Client: An arginine on a loop marks the site on my target, a DUF1905 domain-containing protein from the TACK group.

The target sequence is: MPIVGKIELKADKDVAAGAETSLSELFSYSERRKEFTLESDIERDKTKLRITVSKLESLETVADITKKKGEKTNIWMVMKIADFSKKVKAKEDIKKGDSLTVTVEAL

My starting nanobody is: QLQLVESGGGLVQAGGSLRLSCTASGSTYQEGWFRQGPGKEREFVAYIYVDSGSTYYADSVKGRFTISRDNAKNTLYLQMNSLKSEDTAVYYCAALYTYDGDYYEVWGKGTRVTVSS

Predicted structure:
């Protein structure tokens, strides 16, 4: 699976292992706007994506925008708005302030 | 380049209502309202997908705020009811549009809403 992008985001709250959270609860709007450079083309409503945050179970979605490799973007633009509210389980304890790797992969 | 112009901000008493407007100079795919309160980070308020009409709201405004669009006027609205002091903020509209096959984001300059107790 090709990597679309990777970025380090700062957790905005504590989450215990086994608890559910969402990306909107875990990352502030400002964090979700942090830029990364696209490593692959994406096409709105066609490119299927897997979003993996370290210490969380993955979620799957479809790209919300069309952009070319080499352009800058952020997960706020790439992901559907509804995806930020999807509940995902923490696999490990997360502490506020932790730097978590967010990996976006094309499926 | 696409432009967004907000209007409708002002001073209102708690429990009151206010309607914000945002007019776009061209076609958009997605539009939303965001706000930034004193000493706070900008936060999501409400969003609409122009093609499907689907709407999304932050939990803090569900049931009180309604996003809508007049497609003929290219105008986005935010109807704010049951206003609380914590709704005091500069409200921004934002949109996604296309240029040369890619999606880009644009922001309005904002309109101030003050809710007095």
């Amino acid at each position: 699976m090709p990597i679309v992008g990777k970025i380090e985001l700062k957790a905005d709250k504590d989450v215990a292992a086994g608890a559910e959270t969402s990306l909107s609860e875990l990352f502030s709007y400002s964090e979700r706007r942090k830029e990364f450079t696209l490593e692959s083309d994406i096409e709105r409503d066609k490119t299927k994506l897997r979003i993996t945050v370290s210490k969380l179970e993955s979620l799957e979605t479809v790209a919300d925008i069309t952009k070319k490799k080499g352009e800058k973007t952020n997960i706020w633009m790439v992901m559907k708005i509804a995806d930020f509210s999807k509940k995902v389980k923490a696999k490990e304890d997360i502490k506020k302030g932790d730097s978590l790797t967010v990996t976006v992969e094309a499926l | 380049q696409l432009q967004l112009v907000e209007s409708g901000g002002g001073l209102v008493q708690a429990g009151g209502s206010l309607r914000l407007s945002c007019t776009a100079s061209g076609s958009t795919y997605q539009e939303g309202w965001f706000r930034q309160g004193p000493g706070k980070e900008r936060e999501f308020v409400a969003y609409i997908y122009v093609d499907s009409g689907s709407t999304y709201y932050a939990d803090s405004v569900k049931g009180r705020f309604t996003i809508s669009r007049d497609n003929a006027k290219n105008t986005l609205y935010l109807q704010m009811n049951s206003l609380k002091s914590e709704d005091t903020a500069v409200y921004y509209c934002a949109a996604l549009y296309t240029y040369d096959g890619d999606y880009y984001e644009v922001w309005g300059k904002g309109t101030r809403v003050t809710v007095s107790s």

How do they meet?

Consultant: Every structure and binding effect here is a computed prediction, not a measurement. Numbering is sequential along each chain, with no antibody scheme. Binder Y29, D51 and Y103 surround that arginine, R44, while binder Q30 and Y49 hydrogen-bond to target D64. Framework aromatics cover the target's helical Y29, W76 and I81.

Client: What's the binding verdict on T28→A?

Consultant: Unfavorable: weaker predicted binding. This CDR1 threonine has no steady target contact, yet the candidate cannot be placed reliably. The contacts don't explain the loss.

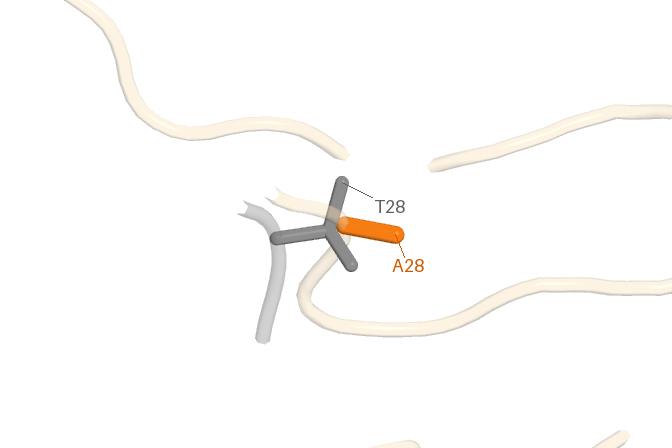
T28→A, with no target residue near enough to draw; close-ups show old side chains gray, new ones orange and target residues blue. Here and below, any dashes link polar atoms that lie close in one sampled model; the description keeps to bonds found in a majority of the models.

Client: Assess whether E105→D damages binding.

Consultant: It does; predicted binding suffers. In CDR3, E105 forms a salt bridge with target R33 and rests against M77. Aspartate keeps the charge with less reach, which may matter, though its pose is uncertain.

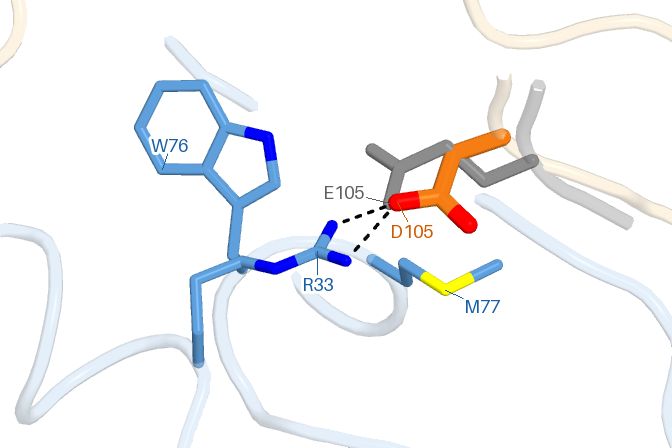
E105→D beside target R33, W76 and M77.

Client: Does Q30→K/D102→E make this a better binder?

Consultant: Yes, a far better one by prediction, and it becomes the working design. In CDR1, K30 turns a hydrogen bond with target D64 into a salt bridge. In CDR3, residue 102 remains an acid near target E71. The new charge pair is a plausible cause, but neither substitution is isolated.

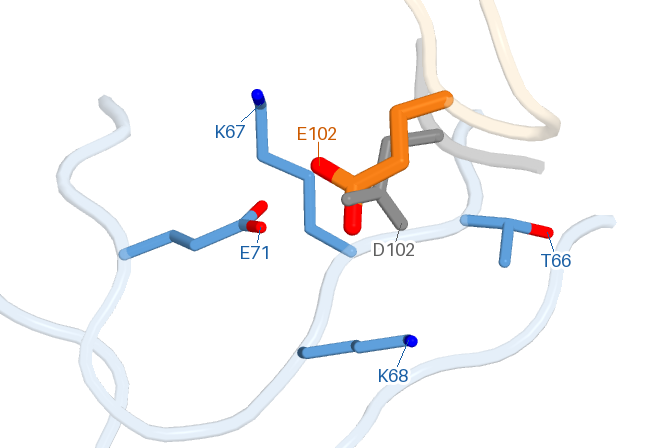
D102→E beside target T66, K67, K68 and E71.

Client: Is E31→M/E102→D/Y103→D tolerated without loss of affinity?

Consultant: Yes, and predicted affinity even improves, so all three carry forward. D103 replaces tyrosine's hydrogen bond and packing against target R44 with a salt bridge, lies against I65 and T66, and hydrogen-bonds to T66 and K67. D102 pairs with target K68, though still near E71. Binder T98 gains a hydrogen bond to target R44, while position 31 has no steady contact before or after. Better charge matching probably helps, but the credit belongs to the set.

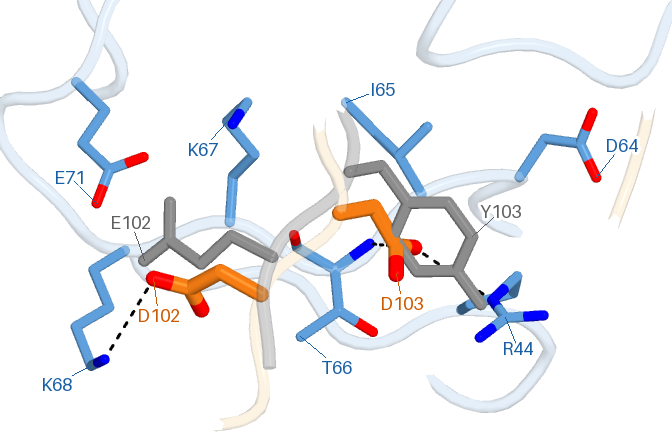
Y103→D and E102→D with target R44, I65, T66, K68 and E71.

Client: What's the verdict on T98→I/D103→F?

Consultant: Unfavorable: much weaker computed binding. Both CDR3 side chains give up their polar bonds to target R44. F103 still packs there, but I98 only grazes it. The arginine seems to want polar partners.

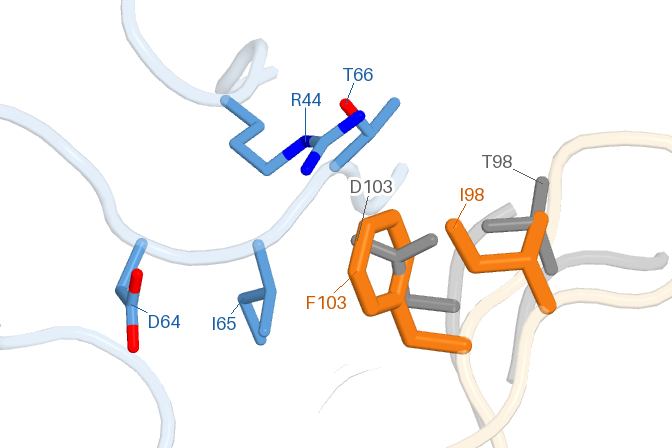
D103→F and T98→I with target R44, D64, I65 and T66.

Client: Does D102→G/Y104→F damage binding?

Consultant: It does; modelled binding suffers badly, and no dependable pose emerges. Glycine removes the acid that pairs with target K68 and may loosen CDR3. Y104 only brushes target K67, but its substitution could also contribute.

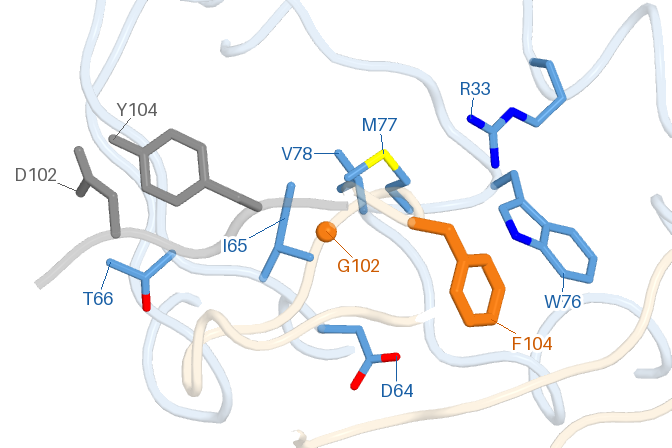
D102→G/Y104→F laid onto the earlier design's pose, with target R33, T66, W76 and M77.

Client: Does Y29→P/Y49→K/E105→F make a better binder?

Consultant: No, a far worse one in the prediction, with its placement unresolved. In the working design, binder Y29 leans on target R44, Y49 at the start of CDR2 packs and hydrogen-bonds with target D64 and I81, and E105 pairs with target R33. Disturbing any of these could be costly.

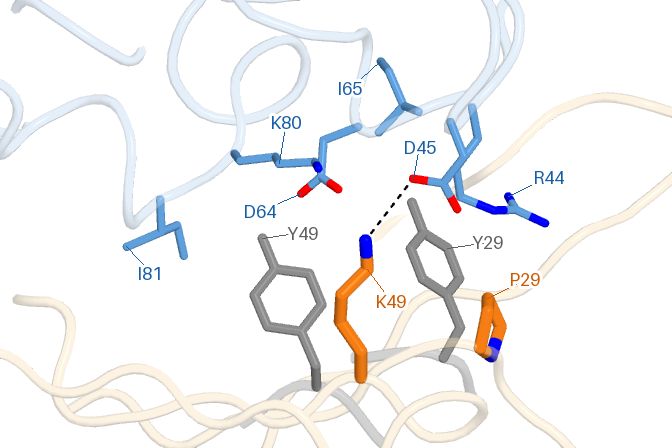
Y49→K and Y29→P with target R44, D45, D64 and I81.

Client: Is Y49→L/D102→W/D103→N tolerated?

Consultant: No, much predicted affinity is lost, and the binding geometry is unclear. Leucine lacks the hydroxyl that tyrosine offers target D64, and the other substitutions remove the acids facing target K68 and R44. Their effects can't be separated.

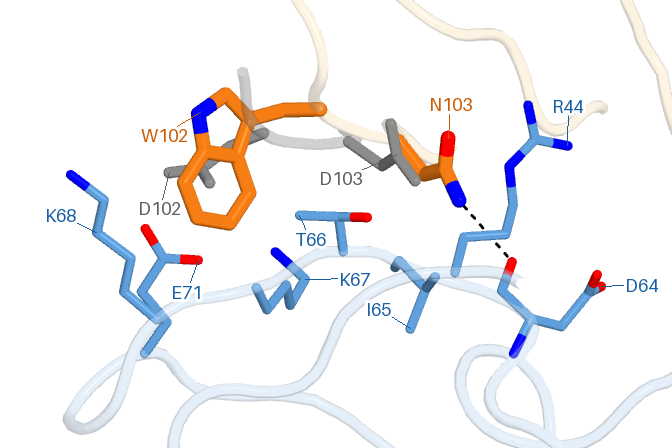
D103→N and D102→W with target R44, T66, K68 and E71.

Client: What's the binding verdict on K30→Q/D103→Y?

Consultant: Unfavorable: binding is expected to be much weaker. Restoring these starting residues removes their salt bridges to target D64 and R44. Y103 keeps the backbone bonds and binder D51 picks up R44, apparently without making up the difference.

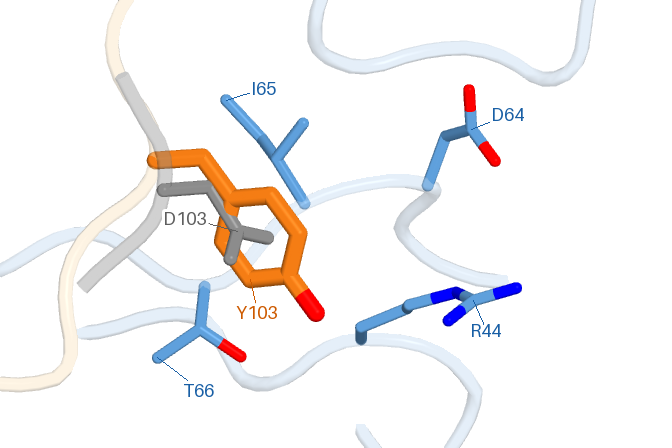
D103→Y beside target R44, D64, I65 and T66.

Client: Assess whether D103→F alone damages binding.

Consultant: It does; predicted binding falls sharply. Phenylalanine lies against target R44, I65 and T66, and its backbone still bonds to T66 and K67. However, the salt bridge goes, as do the links from binder T98 to target R44 and binder D102 to target K68. This suggests that aspartate both supplies charge and positions its neighbors.

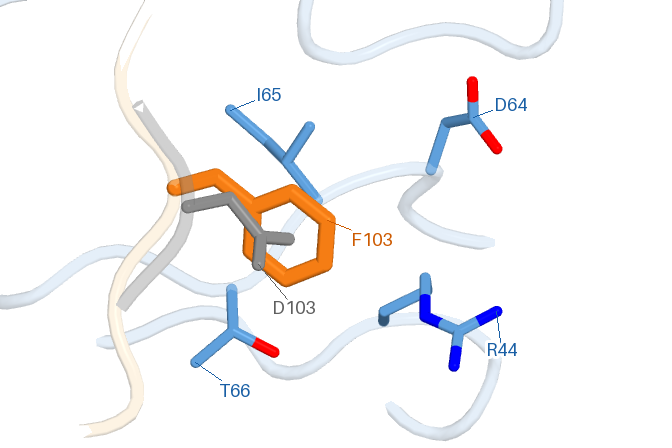
D103→F beside target R44, D64, I65 and T66.

Client: Does Y29→E improve the binder?

Consultant: No, it is computed to be far worse. Glutamate still packs against target R44 and adds a salt bridge, but tyrosine's hydrogen bond to the target D64 backbone disappears. With binder D103 already pairing with R44, another acid may be worth less than the ring and its hydroxyl.

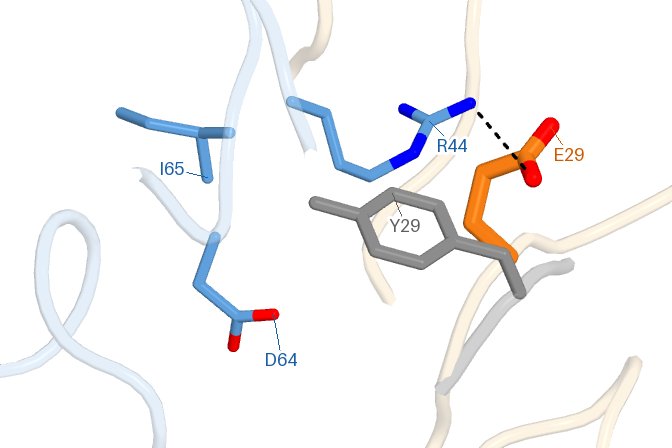
Binder Y29→E beside target R44, D64 and I65.

Client: Is D102→Q tolerated without loss of affinity?

Consultant: Yes, and modelled affinity even improves, so Q102 joins the working design. It gives up the salt bridge to target K68, but settles against K67 and K68 and hydrogen-bonds to the K68 backbone. Being neutral, it probably also escapes repulsion from target E71. Elsewhere, binder Y47 gains contact with target W76.

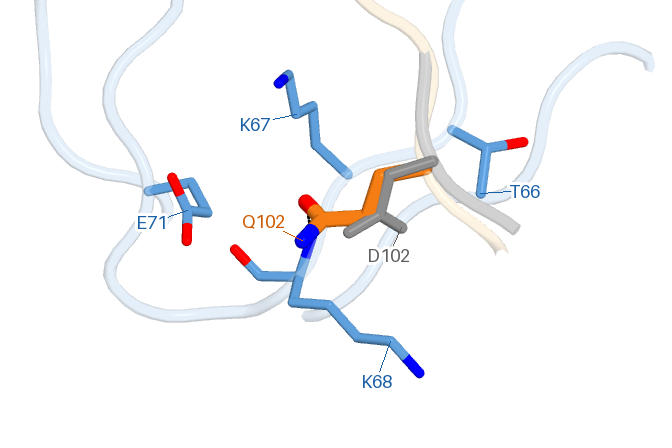
D102→Q beside target T66, K67, K68 and E71.

Client: What's the verdict on D103→F/E105→D?

Consultant: Unfavorable: far weaker predicted binding. D105 still pairs with target R33 but leaves M77, and F103 cannot form the salt bridge to target R44. New contacts, including binder W107 against target Y29, don't rescue it. D103→F is costly alone, so the share due to D105 is unclear.

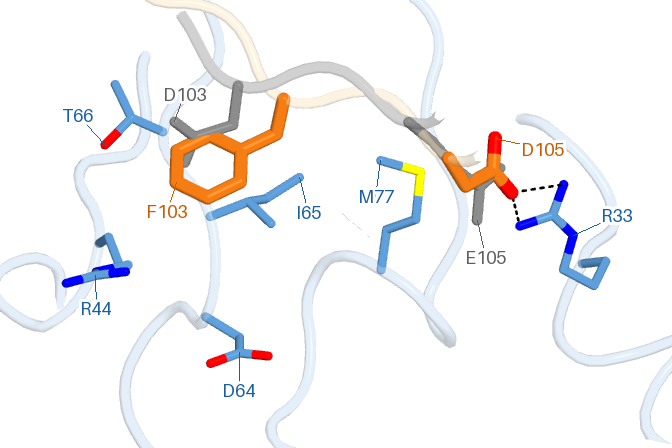
D103→F/E105→D with target R33, R44, T66 and M77.

Client: Assess whether Y49→R/Y56→I/Q102→E damages binding.

Consultant: It does; computed binding suffers. R49 trades tyrosine's contacts with target D64 and I81 for a salt bridge to D45, while bringing positive charge near R44. E102 pairs with target K67 but sits near E71. In the CDR2 region, I56 preserves packing on target I81 and A82. Each new salt bridge comes with a like-charged neighbor, which may offset it.

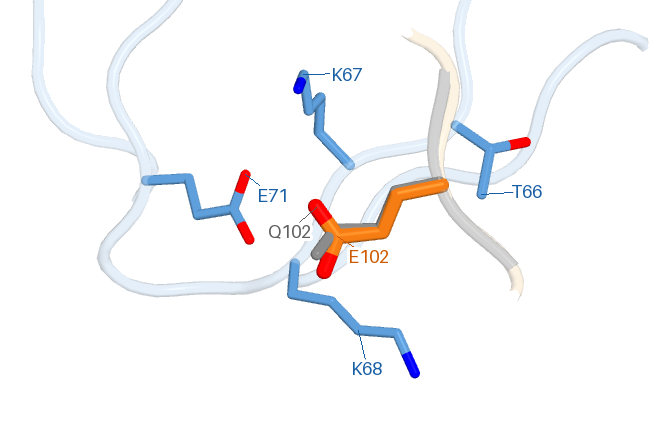
Q102→E beside target T66, K67, K68 and E71.

Client: With Q102 in place, does D103→F make a better binder?

Consultant: No, a far worse one, as modelled. Packing on target I65 and T66 survives, but the R44 salt bridge and this position's hydrogen bonds vanish. Binder T98 again lets go of R44. The preference for aspartate thus seems to hold with either neighbor at 102.

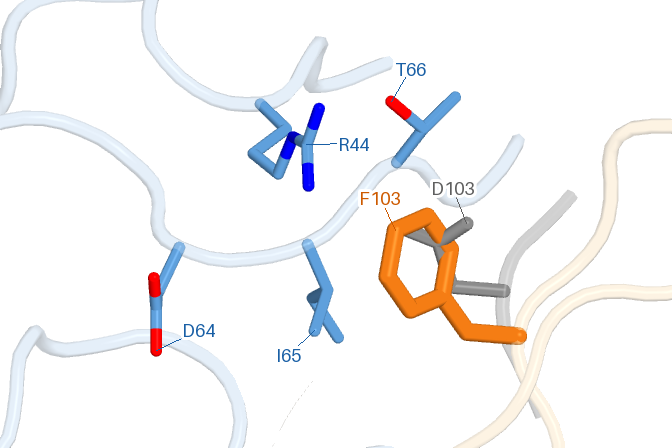
D103→F with target R44, D64, I65 and T66.

Client: Is D103→I/Y104→V tolerated?

Consultant: No, predicted affinity drops steeply. I103 keeps contact with target I65 and a backbone bond to K67, but loses R44 and T66. V104 lacks even tyrosine's light touch on target K67. Losing the aspartate is the likelier cause, though the pair isn't separated.

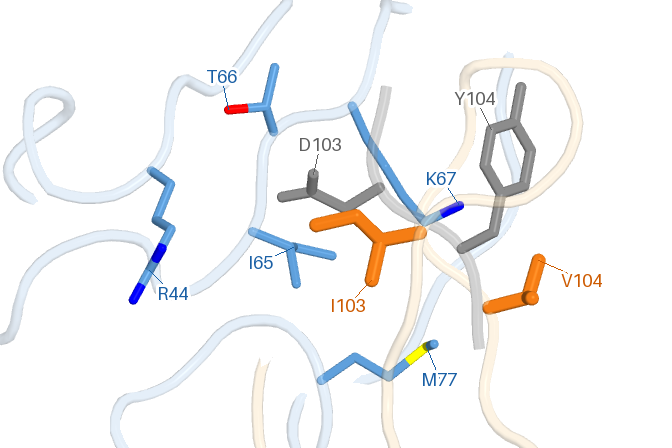
D103→I/Y104→V with target R44, I65, T66, K67 and M77.

Client: Which candidate comes out best overall?

Consultant: The one carrying Q30→K/E31→M/D102→Q/Y103→D relative to the start. It is predicted to bind far better than the starting nanobody, with a confidently modelled interface.

Its sequence is: QLQLVESGGGLVQAGGSLRLSCTASGSTYKMGWFRQGPGKEREFVAYIYVDSGSTYYADSVKGRFTISRDNAKNTLYLQMNSLKSEDTAVYYCAALYTYDGQDYEVWGKGTRVTVSS

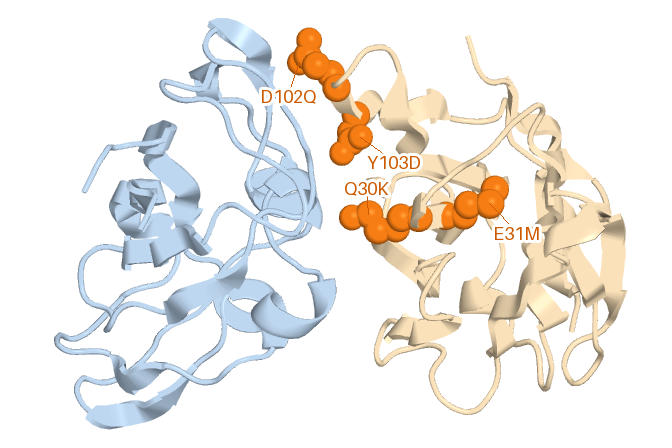
The whole final complex, with the target pale blue, the binder pale orange and side chains that differ from the start as orange spheres.

Client: What does this target want from a binder?

Consultant: The predictions favor aspartate at binder 103, pairing with target R44 and bonding along the T66 loop, with T98 as another polar partner for the arginine. They favor neutral, polar glutamine at 102, where the target mixes lysines with E71. Lysine at 30 suits target D64, although it is never assessed alone, and glutamate at 105 reaches both target R33 and M77.

The favored design also keeps tyrosines at 29 and 49, which combine packing with hydrogen bonds. Binder F34, F44 and Y47 cover the target's helical hydrophobic patch, though no candidate varies them.

The predictions argue against hydrophobic or aromatic residues at 103, a shorter acid at 105, glutamate at 29 and alanine at 28. They also favor weighing each new salt bridge against the contacts it displaces and the like charges nearby.